# A minibinder against leucine--tRNA ligase: interface review

The target is leucine--tRNA ligase from Bacillota, the enzyme that attaches leucine to its tRNA. The sequence used here may be a single domain of it.

Target sequence: MLGHEGTVSYEAWPTYDEAKLVSDTITIIAKVNGKLRARIDVRAGSSKEDMLEIAMAHENVQNFISGKEIVKTIAVPGKLVNIVVK

Starting binder: LDEAVRRFRAIGATEEANFFVALLEATGDKREAANLFLDYRELKEGKGSRRYRRYARIVRDYVNQ

Computed backbone of the complex, before any changes:
């Protein structure tokens, strides 16, 4: 299923270096307290801040962090996010 | 750390070395980094694989030094 034709085909052509459509999504591991809670898709090259934002917004991740204090976050671009709560 | 990276590279695992270094930077704790690294590699390699066992030896030797 190639989905919605014409959504991203020629849209970015004005900036030819940026027209290298690295639109690849990669699946990263989102953990809470070291336990796998979600596999989330992010754009390749997403910053660790972007990955954290997406992981924090994920419904299942929220199920395990809601109402708790975030002690620290670990993020490695393209690989994983681990959110430590107490 | 130079020794652990050298051992990774010796088995053709440069990307894995880079990942472990990134975990060390992100966690500031070699034991935490090792646990995250090995759990991730287990998902990718399987715990019974020779590659996983080689990664585990390198990482655990580093943590125990």
């Amino acid at each position: 299923m190639l989905g919605h034709e014409g959504t991203v085909s020629y849209e970015a052509w004005p900036t030819y270096d940026e027209a290298k459509l690295v639109s690849d999504t990669i699946t990263i591991i989102a953990k809470v307290n070291g336990k796998l809670r979600a596999r989330i898709d992010v754009r390749a090259g997403s910053s660790k801040e972007d990955m954290l934002e997406i992981a924090m917004a994920h419904e299942n991740v929220q199920n395990f962090i809601s109402g708790k204090e975030i002690v620290k976050t670990i993020a490695v671009p393209g690989k994983l996010v681990n959110i430590v709560v107490k | 750390l130079d020794e652990a990276v050298r051992r990774f590279r010796a088995i053709g695992a440069t990307e894995e070395a880079n990942f472990f270094v990134a975990l060390l930077e992100a966690t500031g704790d070699k034991r935490e980094a090792a646990n995250l690294f090995l759990d991730y590699r287990e998902l990718k390699e399987g715990k019974g694989s020779r590659r996983y066992r080689r990664y585990a030896r390198i990482v655990r030797d580093y943590v125990n030094q």

The site lies mostly on the target's β-strands. Ile29, Ile74, Val76 and Leu80 offer a hydrophobic surface, accompanied by polar Thr27 and Asn82 and positively charged Lys31, Arg39, Lys72 and Lys79.

The 65-residue binder meets this surface with Phe19, Ala22, Leu23 and Thr27 from helix 2, and Glu32, Leu36, Asp39, Tyr40 and Leu43 from helix 3. All structures and outcomes here come from computation, and none has been measured. Each design is made from and compared with the baseline, the best design so far, which is initially the starting binder.

## Binder contacts around target Ile29 and Val76

Design 1 carries Glu15Arg, Leu23Ile and Leu43Ile. In the baseline, Glu15 has no stable partner, Leu23 rests against target Val76 and Leu80, and Leu43 meets target Ile29. This binder is predicted to fall far short of the baseline in binding the target. It cannot be placed reliably, so its contacts are unknown. Isoleucine branches closer to the backbone than leucine and may fit these helical positions poorly, while Arg15 adds positive charge against a basic site.

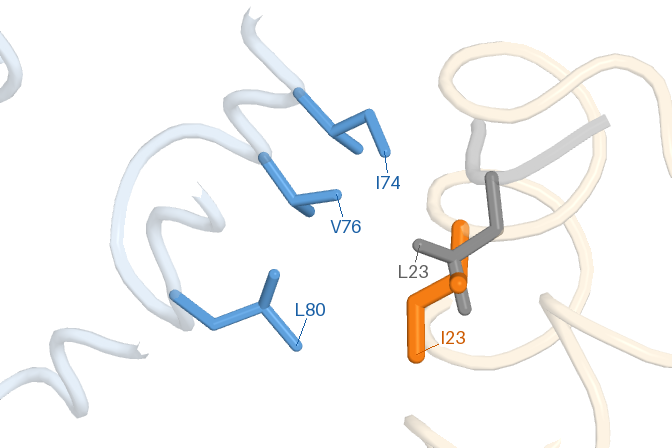
Leu23Ile beside target Ile74, Val76 and Leu80, with the old side chain in gray, the new one in orange and target residues in blue. Each close-up shows one of several predicted models, with close polar atoms joined by dashes; the text follows the consensus of the predictions, so the two can differ.

Design 2 pairs Glu15Gln, at a position without lasting contact, with Leu43Arg, which replaces the leucine on target Ile29. The predicted effect on binding is strongly detrimental, and no dependable bound structure emerges. Arginine plausibly gives up hydrophobic packing while bringing like charge toward target Lys31 and Arg39, though the loss of Glu15 may contribute.

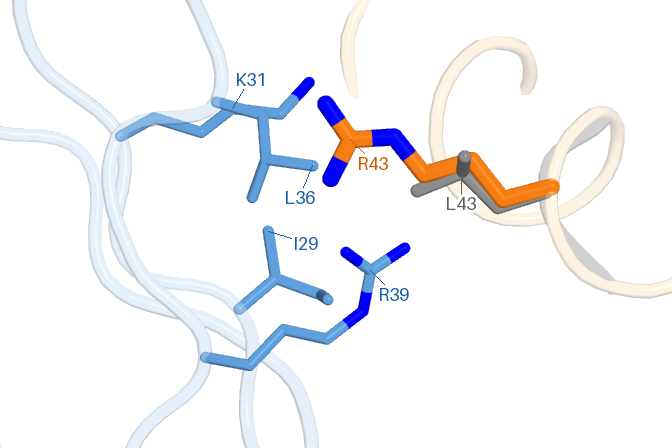
Leu43Arg laid onto the baseline's pose, with target Ile29, Lys31, Leu36 and Arg39.

Design 3 combines Leu23Ile with Ala26Phe. Leu23 covers target Val76 and Leu80, whereas Ala26 only grazes target Ile74 and Ala75. For this variant, binding is expected to deteriorate sharply, and the binder's position is unresolved. The phenyl ring may be too bulky here, or isoleucine may disturb the neighboring packing.

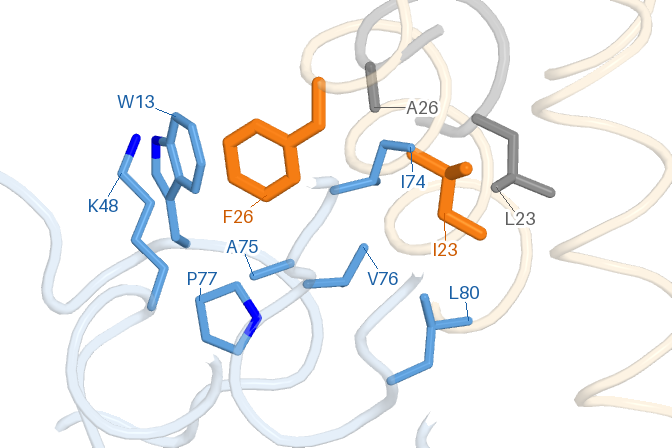
Ala26Phe and Leu23Ile, with target residues including Ile74, Ala75, Val76 and Leu80.

Design 4 introduces Phe19Ala, Ala22Pro and Glu32Lys. Phe19 lies against target Val76, Lys79 and Leu80, Ala22 touches target Val76, and Glu32 forms a salt bridge with target Lys72. In the prediction, this binder underperforms the baseline by a wide margin and finds no convincing placement. Each edit offers a possible cause: alanine removes a broad hydrophobic surface, proline interrupts helical hydrogen bonding, and lysine turns attraction into repulsion.

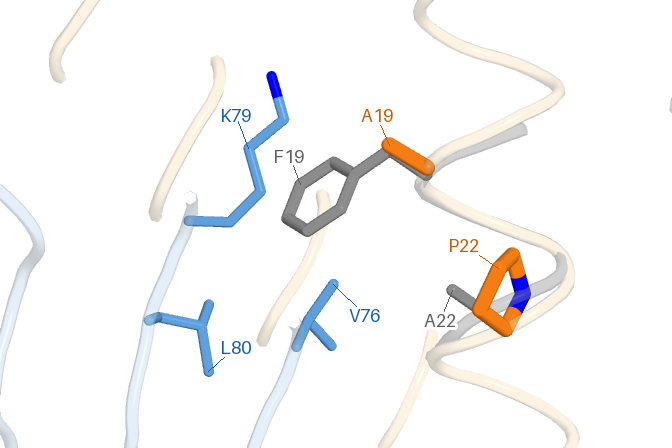
Phe19Ala and Ala22Pro overlaid on the baseline's pose, near target Val76, Lys79 and Leu80.

Design 5 makes Ala22Leu, Asp39Ser and Leu43Gln. On the target, Ala22 meets Val76, Asp39 pairs with the charge of Lys31, and Leu43 meets Ile29. The computed effect on binding is very unfavorable, leaving no trustworthy contacts to inspect. Serine cannot keep the salt bridge and glutamine is a more polar partner for Ile29, so either may matter, as may crowding by the new leucine.

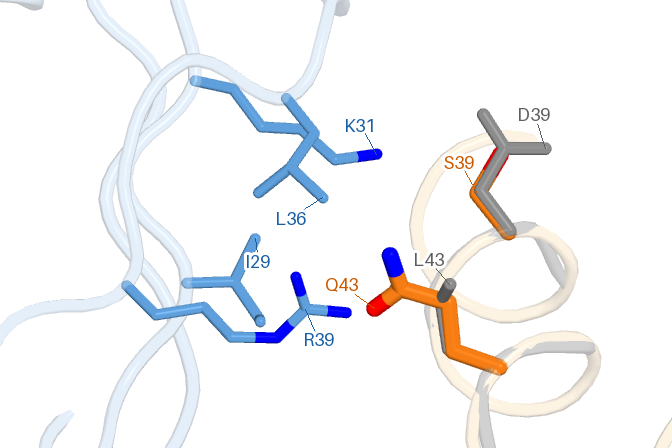
Leu43Gln and Asp39Ser superimposed on the baseline's pose, with target Ile29, Lys31, Leu36 and Arg39.

## The binder's aromatic residues and their neighbors

Design 6 contains Ala4Val, Asn18Glu and Tyr40Phe. Of the original residues, only Tyr40 steadily engages the target, at Ile29 and Lys79. Binding is predicted to weaken greatly, and the complex is poorly defined. Phenylalanine keeps the ring but lacks the hydroxyl, which may suit the surroundings of a lysine. The other edits could also act through the binder's fold.

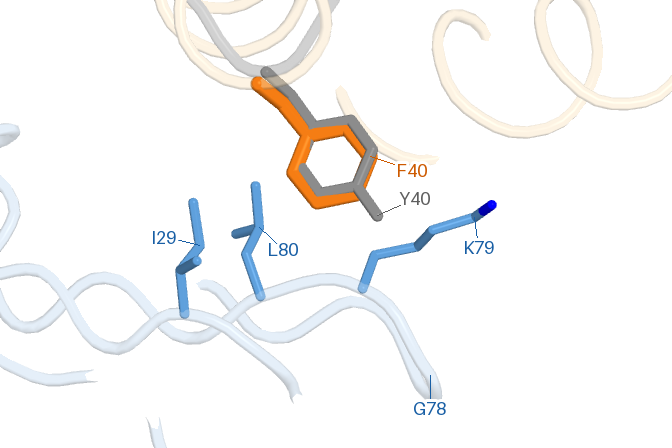
Tyr40Phe with target Ile29, Gly78, Lys79 and Leu80.

Design 7 changes helix 3 through Leu36Asp, Tyr40Ile and Lys44Val. Leu36 sits on target Ile74 and Asn82, Tyr40 spans target Ile29 and Lys79, and Lys44 has no regular partner. This binder is modelled as binding far less well than the baseline, without a reliable orientation. Burying a carboxylate against Ile74 would be costly, and isoleucine probably lacks the reach of the tyrosine ring.

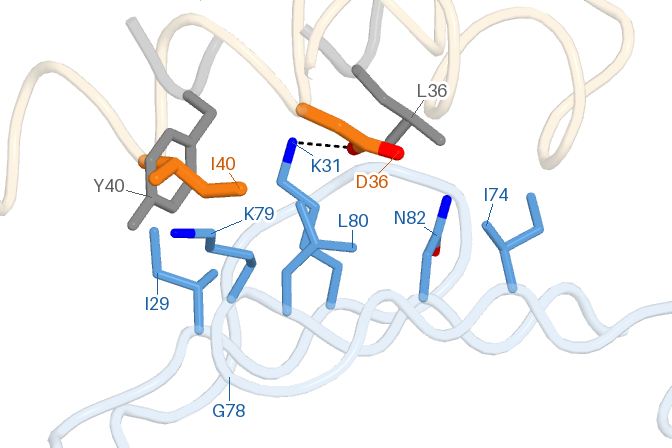
Leu36Asp and Tyr40Ile, with target residues including Ile29, Ile74, Lys79 and Asn82.

Design 8 changes helix 2 through Phe19Val, Leu23Lys and Thr27Ser. Phe19 and Leu23 share target Val76 and Leu80, Phe19 also reaches target Lys79, and binder Thr27 leans on target Ile74. The effect on predicted binding is severely detrimental. No bound arrangement can be trusted, but shrinking two side chains and charging a third likely leaves the hydrophobic patch poorly covered.

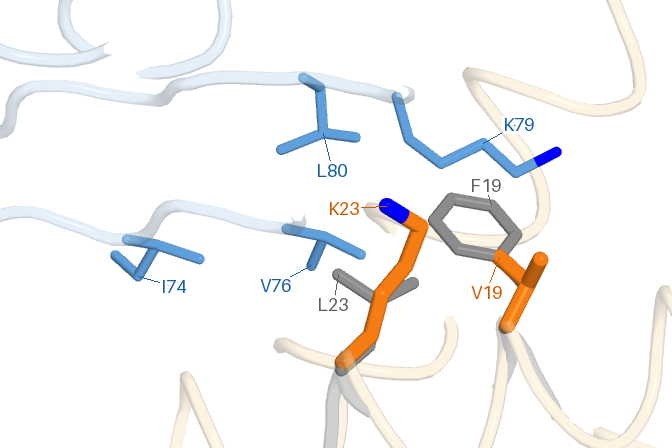
Leu23Lys and Phe19Val laid onto the baseline's pose, beside target Ile74, Val76, Lys79 and Leu80.

Design 9 brings together Asp2Glu, Leu36Phe and Tyr62Phe. Leu36 contacts target Ile74 and Asn82, while Asp2, in a loop, and Tyr62, in helix 4, make no sustained contact. For this variant, computed binding deteriorates steeply and the placement is uncertain. A rigid ring may not fit the space that leucine fills, although that edit is not tested alone.

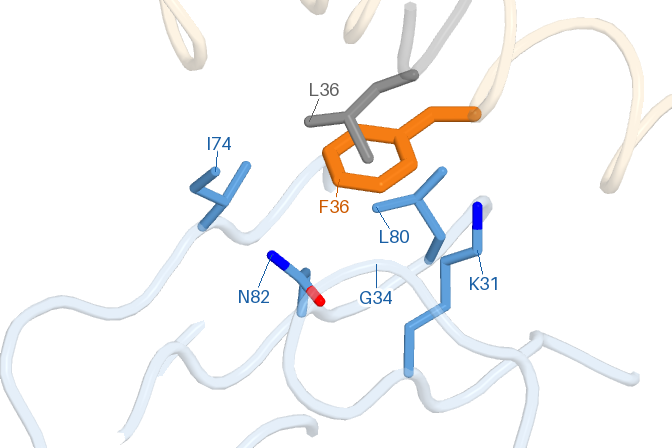
Leu36Phe among target Lys31, Gly34, Ile74, Leu80 and Asn82.

Design 10 joins Tyr40Phe, at the contact with target Ile29 and Lys79, to Lys44Pro, where the lysine has no steady partner. This binder is predicted to trail the baseline badly, and its interface cannot be read. Proline may distort helix 3. The shared result with design 6 casts suspicion on losing the hydroxyl, but neither design isolates it.

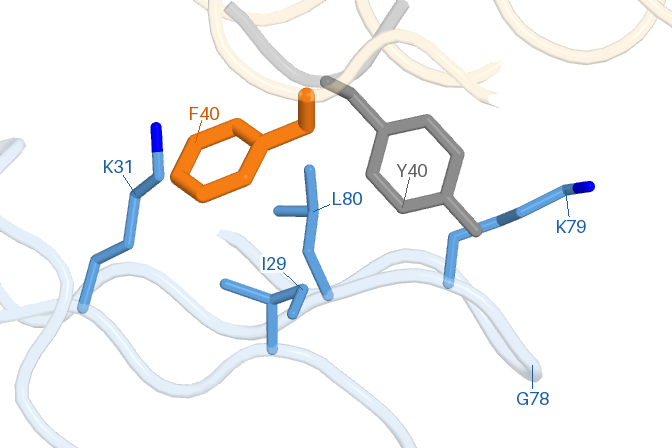
Tyr40Phe overlaid on the baseline's pose, with target Ile29, Lys31, Gly78, Lys79 and Leu80.

Design 11 carries Glu15Gln, Asp39Gly and Leu43Val. Glu15 has no persistent contact, Asp39 makes the salt bridge to target Lys31, and Leu43 lies on target Ile29. The predicted effect on binding is detrimental, though less drastic than in the preceding designs. Gln15 remains unengaged, Gly39 only brushes Lys31, Val43 still meets Ile29, and binder Tyr40 gains contact with target Leu80. The missing salt bridge is a likely cost, perhaps compounded by glycine's tendency to loosen a helix.

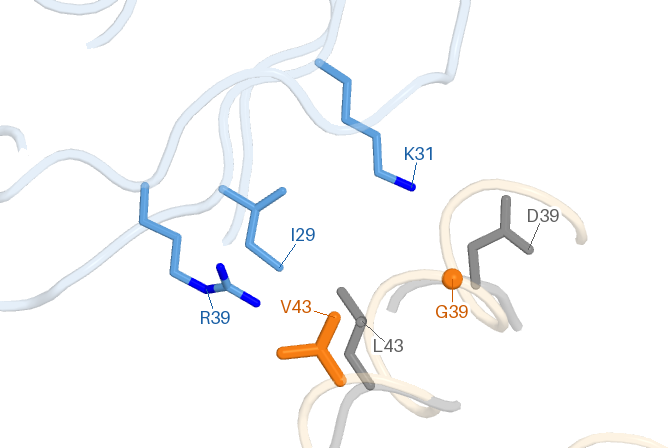
Leu43Val and Asp39Gly with target Ile29, Lys31 and Arg39.

## Helix 2 and the target strand from Lys72 to Val76

Design 12 introduces Phe19Trp, Ala26Met and Tyr40His. On the target, Phe19 covers Val76, Lys79 and Leu80, Ala26 scarcely reaches Ile74 and Ala75, and Tyr40 meets Ile29 and Lys79. Binding is expected to worsen greatly, with no well-defined complex. Tryptophan or methionine may overfill its space, and histidine offers less hydrophobic surface than tyrosine.

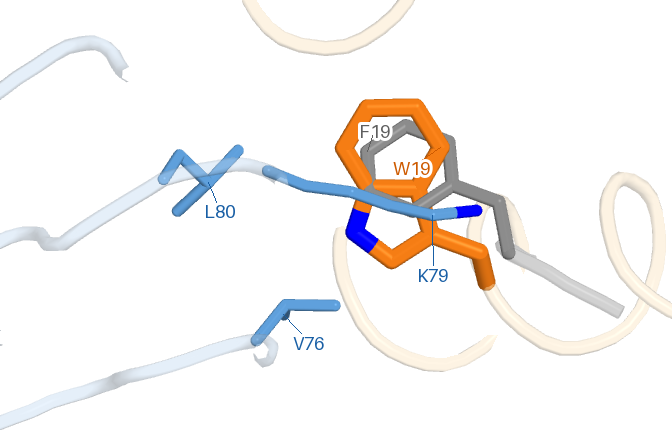
Phe19Trp beside target Val76, Lys79 and Leu80.

Design 13 makes Ala26Gln, Thr27Ala and Gln65Ser. Ala26 skims target Ile74 and Ala75, binder Thr27 rests on Ile74, and the terminal Gln65 has no stable contact. This binder is predicted to outperform the baseline in binding the target, and all three edits are carried forward.

Gln26 now packs against target Ile74 and Ala75 and hydrogen-bonds to the backbone of Ala75. Ala27 trades the threonine's packing for a hydrogen bond from its own backbone to target Lys72. Binder Tyr40 also reaches target Leu80, while Ser65 stays unengaged. Glutamine seems long enough to reach an available backbone group on the strand, and a smaller neighbor may let the helix settle closer. The edits' separate contributions are unknown.

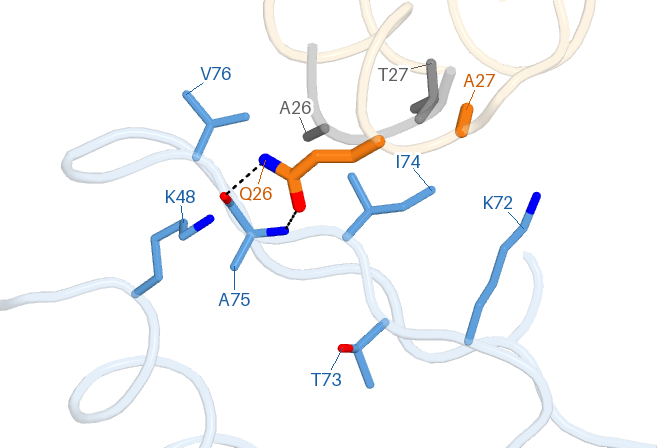
Ala26Gln and Thr27Ala with target Lys48 and the stretch from Lys72 to Val76.

Design 14 adds Val21Ala and Glu25Arg, at helix 2 positions that have no consistent contact with the target. The computed effect on binding is favorable, and this design becomes the baseline. Neither new residue engages the target steadily, and binder Leu23 loses its contact with target Leu80, so the contacts do not explain the gain. Alanine's greater preference for helices is one possible indirect cause.

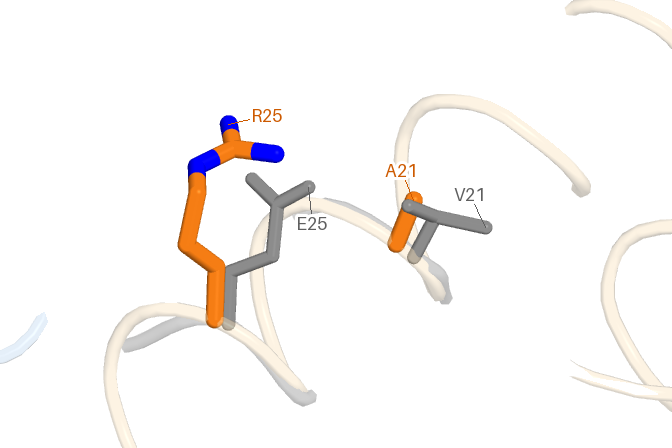
Val21Ala and Glu25Arg, with no target residue near enough to be drawn.

## Helix 3 and the edges of the site

Design 15 combines Asp2Pro, Glu42Asp, Leu43Phe and Lys44Arg. Among the residues replaced, only Leu43 has a steady partner, target Ile29. For this variant, predicted binding improves, and all four edits enter the baseline.

Phe43 keeps the Ile29 contact and extends to target Thr27 and Arg39, while the other new residues make no lasting contact. Binder Leu36 gains target Lys31, and Tyr40 lets go of target Leu80. A flat ring can cover more of a sheet than leucine and can lie along an arginine side chain. That makes Phe43 a plausible contributor, although the accompanying edits may matter too.

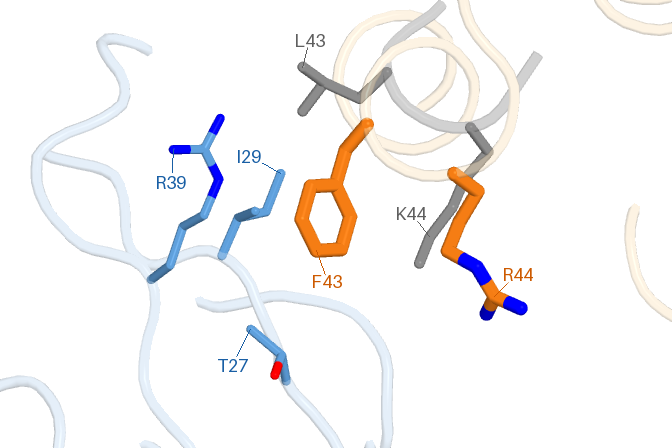
Leu43Phe and Lys44Arg with target Thr27, Ile29 and Arg39.

Design 16 carries Glu15Met, Ala22Arg and Leu36Phe. In the current baseline, Glu15 lies against target Lys79 and forms a salt bridge with it, Ala22 lightly touches target Val76, and Leu36 contacts target Lys31, Ile74 and Asn82. This binder is predicted to bind far less well than the baseline and cannot be positioned with confidence. Losing the salt bridge and adding positive charge may both hurt, and Leu36Phe again appears in a large setback, as in design 9.

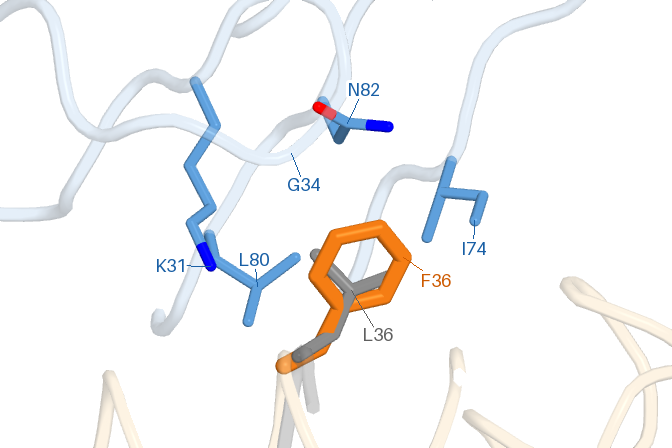
Leu36Phe with target Lys31, Gly34, Ile74, Leu80 and Asn82.

## The interface as a whole

Design 15 is the best overall, with a confidently modelled interface and far better predicted binding than the starting binder. It carries Asp2Pro, Val21Ala, Glu25Arg, Ala26Gln, Thr27Ala, Glu42Asp, Leu43Phe, Lys44Arg and Gln65Ser.

Final binder: LPEAVRRFRAIGATEEANFFAALLRQAGDKREAANLFLDYRDFREGKGSRRYRRYARIVRDYVNS

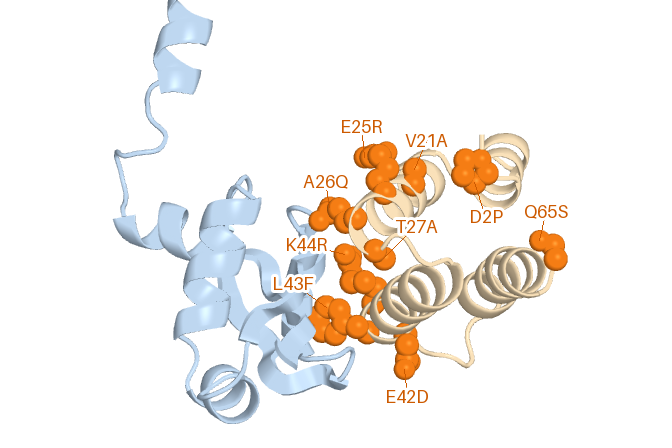
The final complex, with the target in pale blue, the binder in pale orange and side chains that differ from the start as orange spheres.

The predictions favor close hydrophobic cover over the target's strands. From binder helix 2, Phe19 and Leu23 both lie on target Val76 and Leu80 in the final model. From helix 3, Leu36 meets target Lys31, Ile74 and Asn82, Tyr40 meets target Ile29 and Lys79, and Phe43 spreads across target Thr27, Ile29 and Arg39.

Around this core, they favor acidic binder residues opposite the target's lysines: Glu15 at Lys79, Glu32 at Lys72 and Asp39 at Lys31. They also favor a glutamine at binder position 26 that reaches the backbone of target Ala75, paired with a small residue at 27 whose backbone bonds to target Lys72.

Because every design changes several residues, the warnings for single positions are inferences. The predictions argue against shrinking or charging the hydrophobic contacts, removing the salt bridges, and putting proline into the contacting helices. Even the conservative Leu23Ile, Leu36Phe and Tyr40Phe appear only in designs with much poorer predicted binding, so the favored choices remain leucine at binder positions 23 and 36 and tyrosine at 40.